Nanobody substitutions against TerB

The target is tellurite resistance protein TerB from Sphingobacteriaceae, possibly a single domain of it.

Target sequence: MIRKDFIEAEIQKLAQVLAKILGLKNDGNVDEGIDTAFEALSESFGLSREDLEQTSVEDFQSHLASKAYSPEKLNLMAQLMFETVYPFQEVAETFLILHKTAAVINLLETEHRQQSFENLARQEQINSFLNNRQYE

Starting nanobody, numbered sequentially: QVQLVESGGGLVQAGGSLRLSCAASGSISSALRAGWYRQAPGKQRELVATIFNNGGTLYADSVKGRFTISRDNAKNTVYLQMNSLKPEDTAVYYCRHTYFERFLFIDYWGQGTQVTVSS

This is the structural model for those sequences.
Amino acid sequence: MIRKDFIEAEIQKLAQVLAKILGLKNDGNVDEGIDTAFEALSESFGLSREDLEQTSVEDFQSHLASKAYSPEKLNLMAQLMFETVYPFQEVAETFLILHKTAAVINLLETEHRQQSFENLARQEQINSFLNNRQYE
Amino acid sequence: QVQLVESGGGLVQAGGSLRLSCAASGSISSALRAGWYRQAPGKQRELVATIFNNGGTLYADSVKGRFTISRDNAKNTVYLQMNSLKPEDTAVYYCRHTYFERFLFIDYWGQGTQVTVSS
Repeated sequence: MIRKDFIEAEIQKLAQVLAKILGLKNDGNVDEGIDTAFEALSESFGLSREDLEQTSVEDFQSHLASKAYSPEKLNLMAQLMFETVYPFQEVAETFLILHKTAAVINLLETEHRQQSFENLARQEQINSFLNNRQYE
Repeated sequence: QVQLVESGGGLVQAGGSLRLSCAASGSISSALRAGWYRQAPGKQRELVATIFNNGGTLYADSVKGRFTISRDNAKNTVYLQMNSLKPEDTAVYYCRHTYFERFLFIDYWGQGTQVTVSS
């Protein structure tokens, strides 16, 4: 009971935060949107900006495997992580976070059977950026 | 290197059926997912159907109930059974296999096979 109610409230809160981030960026307040995304990841997932920007993708993937995140929380995690680096810039932090985001999407698909057009579209955006920079 | 070989396209009357095949060759593990896309003249390439490694499927609304995607993991082959074909299904059909390696999604595409549905 408490766990289900908490999960539903947390997911609703995170969805509202994501809508706020998208609105901020649409209004030209990109840096504020990015900061809000990092704050949400820290508060709701315990993922600090330093963790996201500095730890290896392997360590991040091991962390995900050790947690019992719901598919709904994982999907919001992927969206928030995407928003920490969108619009994309060719800097090391962006590549690292996008590989981590890809790992979250892969986990959703393989372990949680989350299969959606939204996740396919997100993968296309990530691949378009990463492949154009990593394939030479 | 993965190479995709498509077959099964051709000319068919409206209401007819075709079965597309896409065989993957190479020393790569099982694809995370495989699917079919199509592109009609003057239009953008669109997703038709995807089958995931776990057996889940997604279909475009325009083909639901008429098309069935399946795969044979032993042969590394994906199939698209196309029934009740309509002239608007006329397009070049492309096979796509997607892998996840080194924390990156990697796509391979087939050469395309023409499907033409006459009225």

All structures and binding effects here are computed predictions rather than measurements.

The starting nanobody is the first template, meaning the best design so far. The first mutant carries G56S and L58A in CDR2, where G56 grazes target Q115 and L58 rests on target S116. Here's my read on the prediction: probably a loss in affinity. No reliable pose emerges, but alanine may be too short to cover S116.

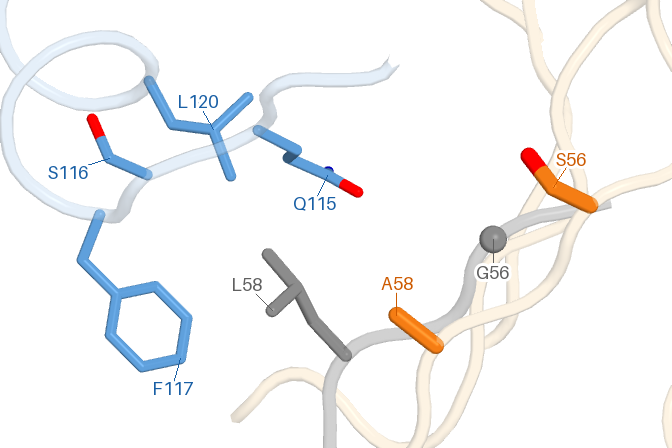
G56S and L58A near target Q115, S116 and F117, with old side chains gray, new ones orange and target residues blue. In every panel, a dashed line is a polar contact in that particular model; a bond that most other predictions lack is treated as absent in the text.

Next, G56N is paired with L104F, replacing a CDR3 leucine that lies against target H99 and L130. Were the binder to take on both, the predicted result would be weaker binding. The pose becomes uncertain, perhaps because the ring is too bulky there.

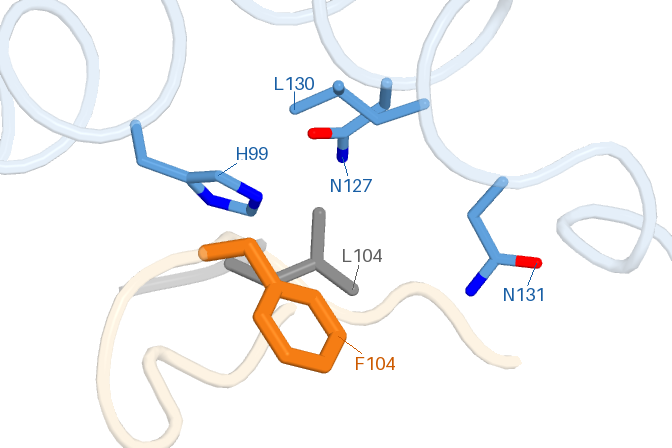
L104F near target H99 and L130.

L58H and Y59S replace the leucine on target S116 and a tyrosine that brushes target F117. The change seems to hurt predicted binding. There is no dependable pose to inspect, though both substitutions make this stretch more polar, which may suit the neighboring F117 poorly.

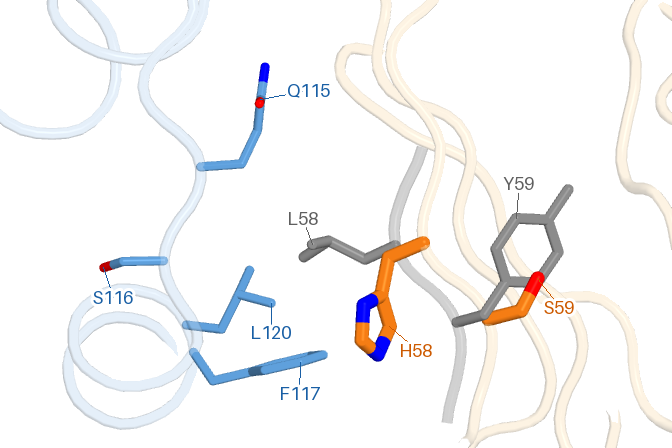
L58H and Y59S near target S116 and F117.

R33Y removes a CDR1 arginine that forms a salt bridge with target E109, hydrogen-bonds to Q123 and leans on L120. With it comes F100R, at a CDR3 ring touching target A102 and N106. My read is a probable loss in modelled affinity. The binder finds no convincing placement; tyrosine cannot replace the charge pairing, and arginine may be costly to bury against A102.

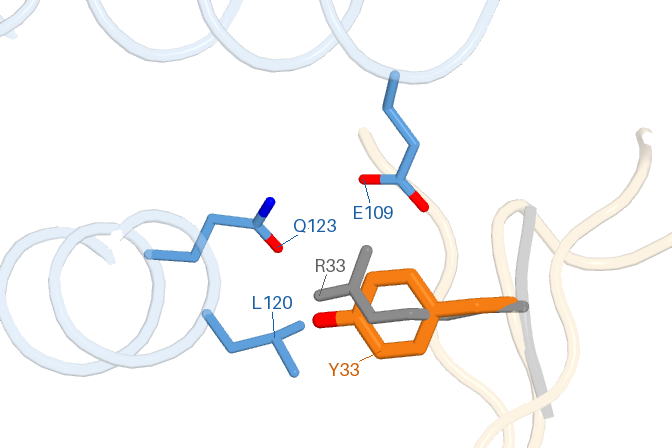
R33Y laid onto the earlier pose, near target E109, L120 and Q123.

Now take N54K, F103N and F105L. Binder N54 hydrogen-bonds to target Q115 and the backbone of E109 and R113. F103 covers target V57, E58, Q61 and H99, while F105 covers A102, I105, N106 and Q123. With all three substitutions, the expected result is a loss of binding. No trustworthy pose remains, plausibly because two rings and a short hydrogen-bonding side chain go at once.

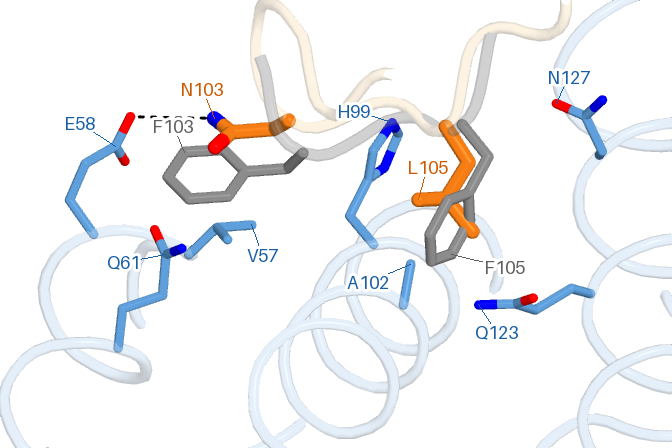
F103N and F105L near target V57, H99, A102 and Q123.

F105S changes that same ring over target A102 and I105, and I106F changes a binder residue with no consistent contact. The pair appears to hurt in the model. The pose is unresolved, but serine would probably leave the hydrophobic patch uncovered.

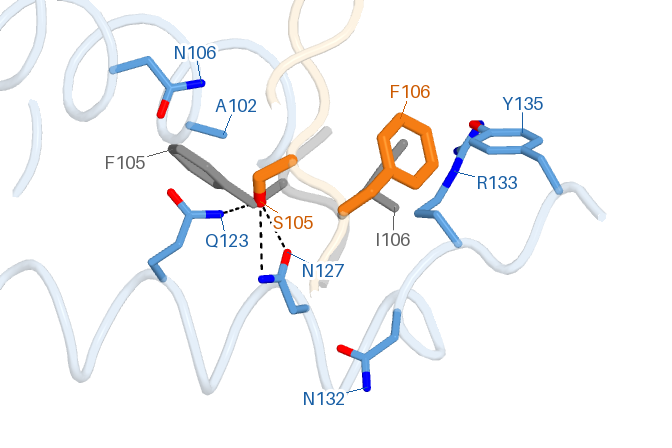
F105S and I106F near target A102, N106 and Q123.

F100P and F105L replace both rings that sit on target A102 and N106. I read the prediction as probably lower affinity. Again the placement is unreliable. Both replacements offer less surface, and proline could also distort CDR3.

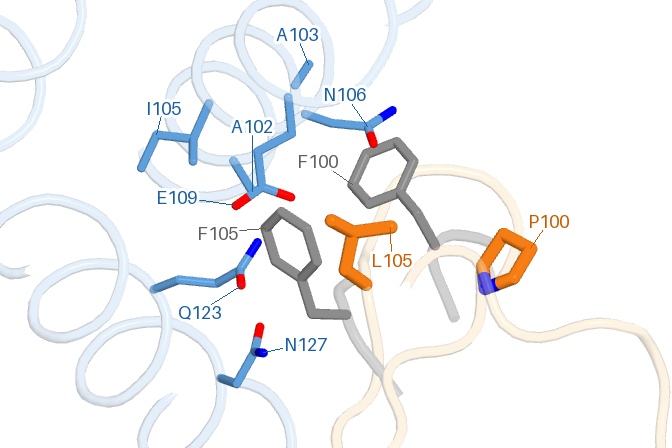
F100P and F105L near target A102, I105 and N106.

G56N returns at the glycine skimming target Q115, now with D107S, which removes a binder aspartate close to target E124. Were the binder to adopt these, predicted binding would improve. N56 hydrogen-bonds to Q115, and S107 makes no steady contact. The new bond and relief of like-charge repulsion could both contribute, and L104F now looks the likelier problem in the earlier G56N mutant. This becomes the template.

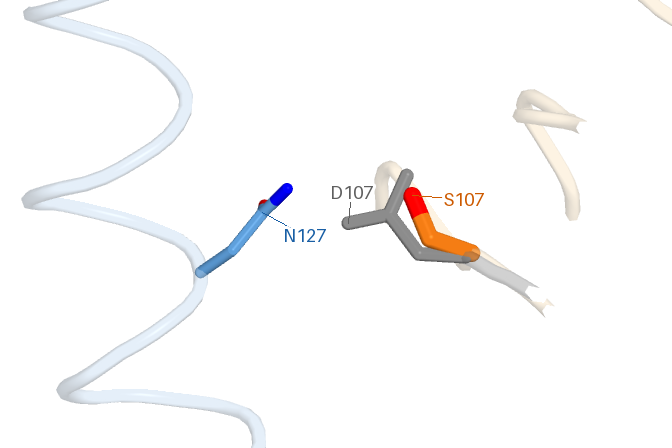
D107S near target N127.

F52G removes a CDR2 ring lying on target E109 and Q115, while R102Y changes a CDR3 residue that only brushes target H99. The change seems to help predicted binding. G52 hardly reaches Q115, and Y102 still just brushes H99. Binder N56 settles against target R113 and trades its side-chain hydrogen bond to Q115 for a backbone one. Removing the ring may let CDR2 reseat, although the contacts don't clearly explain the gain. Both substitutions join the template.

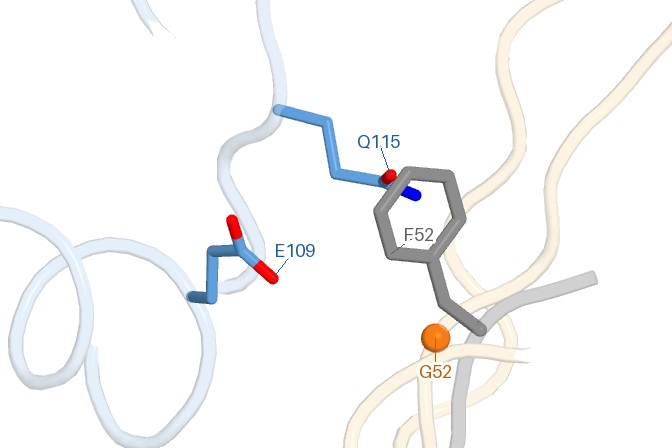
F52G near target E109 and Q115.

F100N and L104F alter the ring now covering target A102, A103 and N106, and the leucine on target H99 and L130. My read on this pair is probably a large loss in predicted affinity. No credible pose survives. A small amide is likely a poor cover for two alanines, and L104F has now appeared in two losing mutants.

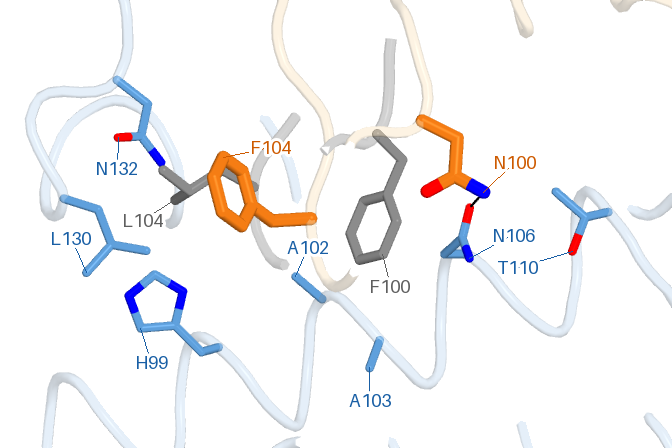
F100N and L104F near target H99, A102, N106 and L130.

Next come N56H, L104E and F105Y. The old residues contact target R113 and Q115, H99 and L130, and the patch around I105, respectively. Taking on all three would be expected to weaken binding sharply. Without a reliable pose I can only infer that a charge beside L130, or a hydroxyl in that snug patch, is unwelcome.

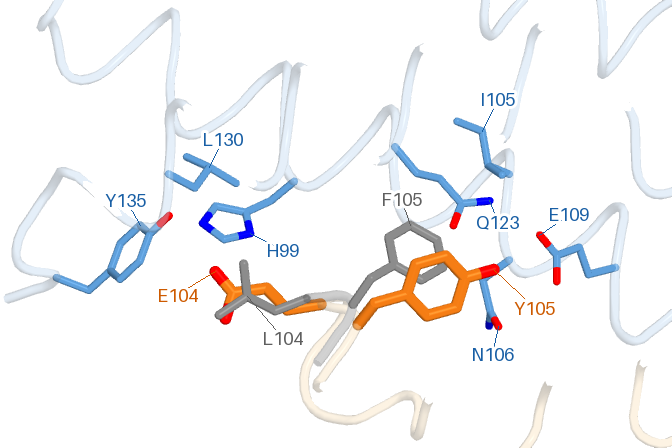
L104E and F105Y laid onto the earlier pose, near target H99, I105 and L130.

T50E replaces a CDR2 threonine hydrogen-bonded to target Q115, and L104P replaces the leucine against target H99 and L130. The change seems to hurt badly in the prediction. The model cannot place the binder with confidence. Glutamate may be too long for the threonine's spot, and proline may bend the backbone between binder F103 and F105.

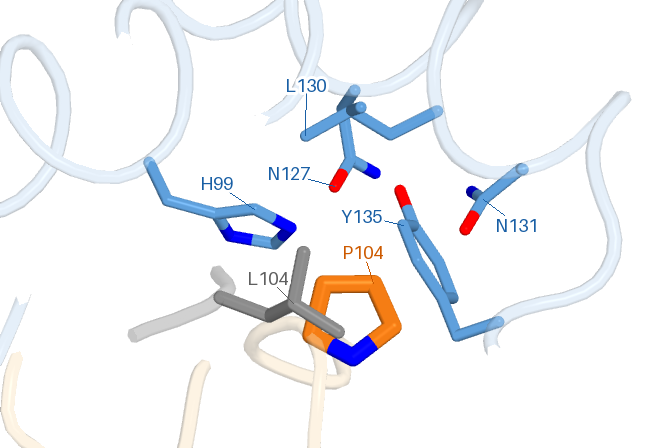
L104P laid onto the earlier pose, near target H99 and L130.

G52L, F103Y and L104V change the glycine near target Q115, the ring on target V57, E58, Q61 and H99, and the leucine beside it. Here's my read: probably a large gain in predicted affinity. L52 restores packing on E109 and Q115, Y103 keeps the old ring's contacts, and V104 only grazes target H99, N127 and L130. Binder N56 adds hydrogen bonds to Q115 and the R113 backbone, while binder L32 eases off E109.

Leucine may fill the space without crowding N56, but no substitution is isolated. Close packing at 104 appears dispensable, so the earlier losses there may reflect bulk, charge, backbone strain or the accompanying substitutions. This mutant is the new template.

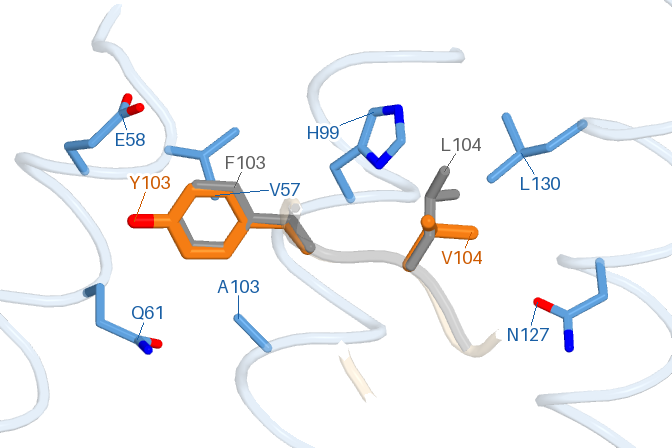
F103Y and L104V near target V57, E58, Q61, H99 and L130.

L32K changes a CDR1 leucine lightly touching target N106, E109 and T110, and Y103G removes the ring over target V57, E58, Q61 and H99. Were the binder to take these on, the computed result would be a loss of binding. K32 gains a salt bridge with E109 and a hydrogen bond to N106, but G103 keeps only its backbone bond to H99. The lost ring packing probably outweighs the new polar contacts.

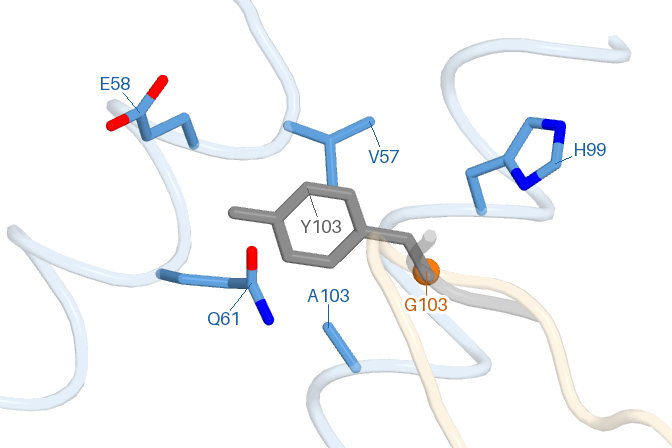
Y103G near target V57, E58, Q61 and H99.

L32F comes with N54G and F100Y. L32 skims target N106, E109 and T110, N54 bonds to the target backbone at E109 and R113, and F100 covers target A102, A103 and N106. The combination seems to hurt predicted binding greatly. F32 does pack on E109 and T110, but G54 loses both hydrogen bonds, Y100 loses A103, and binder R33 lets go of Q115. I suspect the missing asparagine most, since it appears to pin CDR2 to the target's loop.

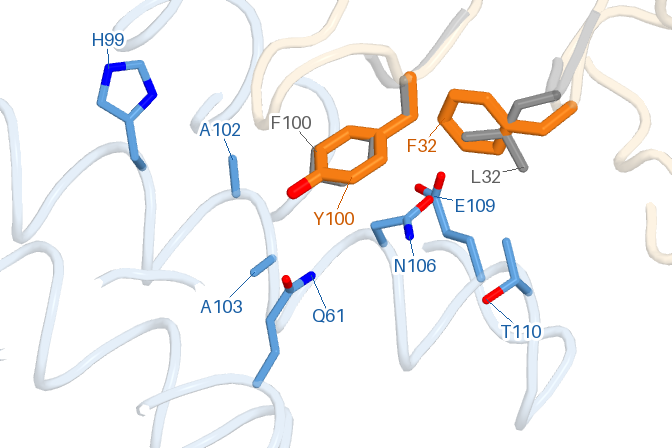
L32F and F100Y near target A102, N106, E109 and T110.

N54I and Y103H replace that backbone-binding asparagine and the ring beside target V57 and H99. I read this as probably a steep drop in modelled affinity. The binder shifts to a different pose, with I54 on target A102 and N106 and H103 bonded to the backbone of target Q54. Isoleucine has no hydrogen-bonding side chain and histidine is smaller and more polar, so both original anchors may be weakened.

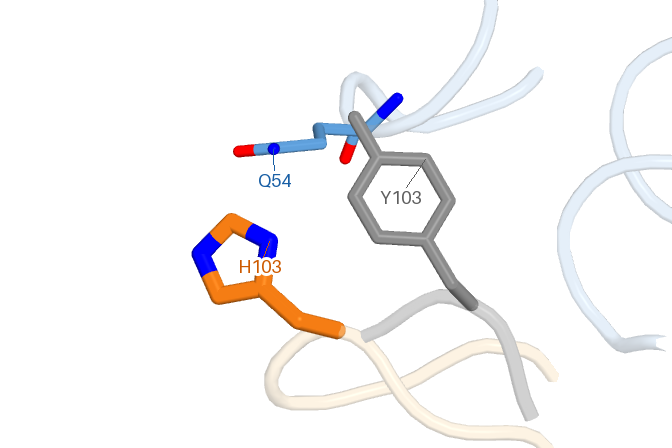
Y103H near target Q54, with the old binder laid onto the new pose.

R33T removes the arginine engaging target E109, Q115, L120 and Q123. It comes with T50I, which changes a light contact with target Q115 and L120, and Y102N, a light contact with target H99. With these, the predicted result would be much weaker binding. No dependable pose appears. Losing the arginine is the likeliest cause, as threonine has neither its reach nor its charge.

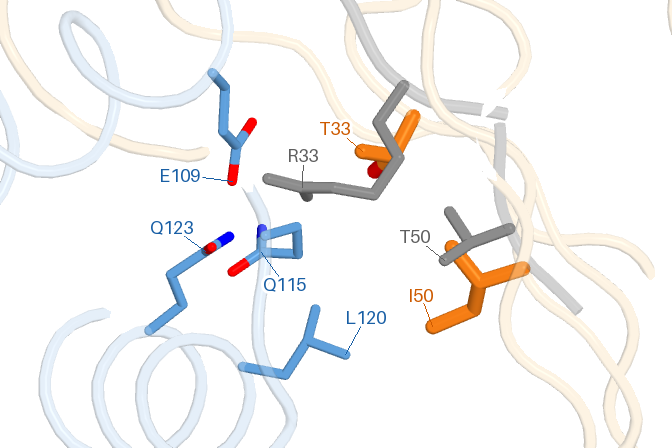
R33T and T50I near target E109, Q115, L120 and Q123.

The best design overall is the G52L, F103Y, L104V mutant. Relative to the start it carries F52L, G56N, R102Y, F103Y, L104V and D107S, and it is predicted to bind far better, with a confidently modelled interface.

Final sequence: QVQLVESGGGLVQAGGSLRLSCAASGSISSALRAGWYRQAPGKQRELVATILNNGNTLYADSVKGRFTISRDNAKNTVYLQMNSLKPEDTAVYYCRHTYFEYYVFISYWGQGTQVTVSS

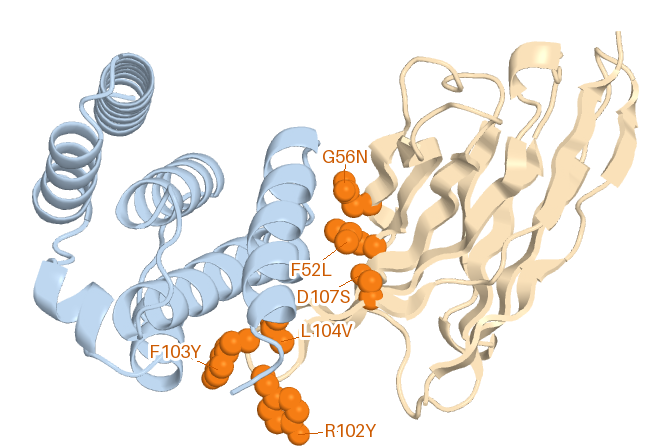
The final complex, with the target pale blue, the binder pale orange and side chains that differ from the start as orange spheres.

Against TerB's helices, the predictions favor aromatic rings in CDR3: phenylalanine at binder 100 and 105 over target A102, A103, I105 and N106, and tyrosine or phenylalanine at 103 over target V57, E58, Q61 and H99. The target's acidic residues pair with arginines, binder R33 with E109 and binder R96 with E124, although R96 is never varied. Along the target's R113 to F117 stretch, the predictions favor asparagines at binder 54 and 56 for hydrogen bonding, with leucines at 52 and 58 for packing, while framework L47 covers F117.

They argue against shrinking the CDR3 rings, replacing binder R33 or N54, leaving an acid at 107 beside target E124, or putting a ring, an acid or proline at 104, where valine or leucine fits. Since every mutant combines substitutions, these position-by-position preferences remain inferences.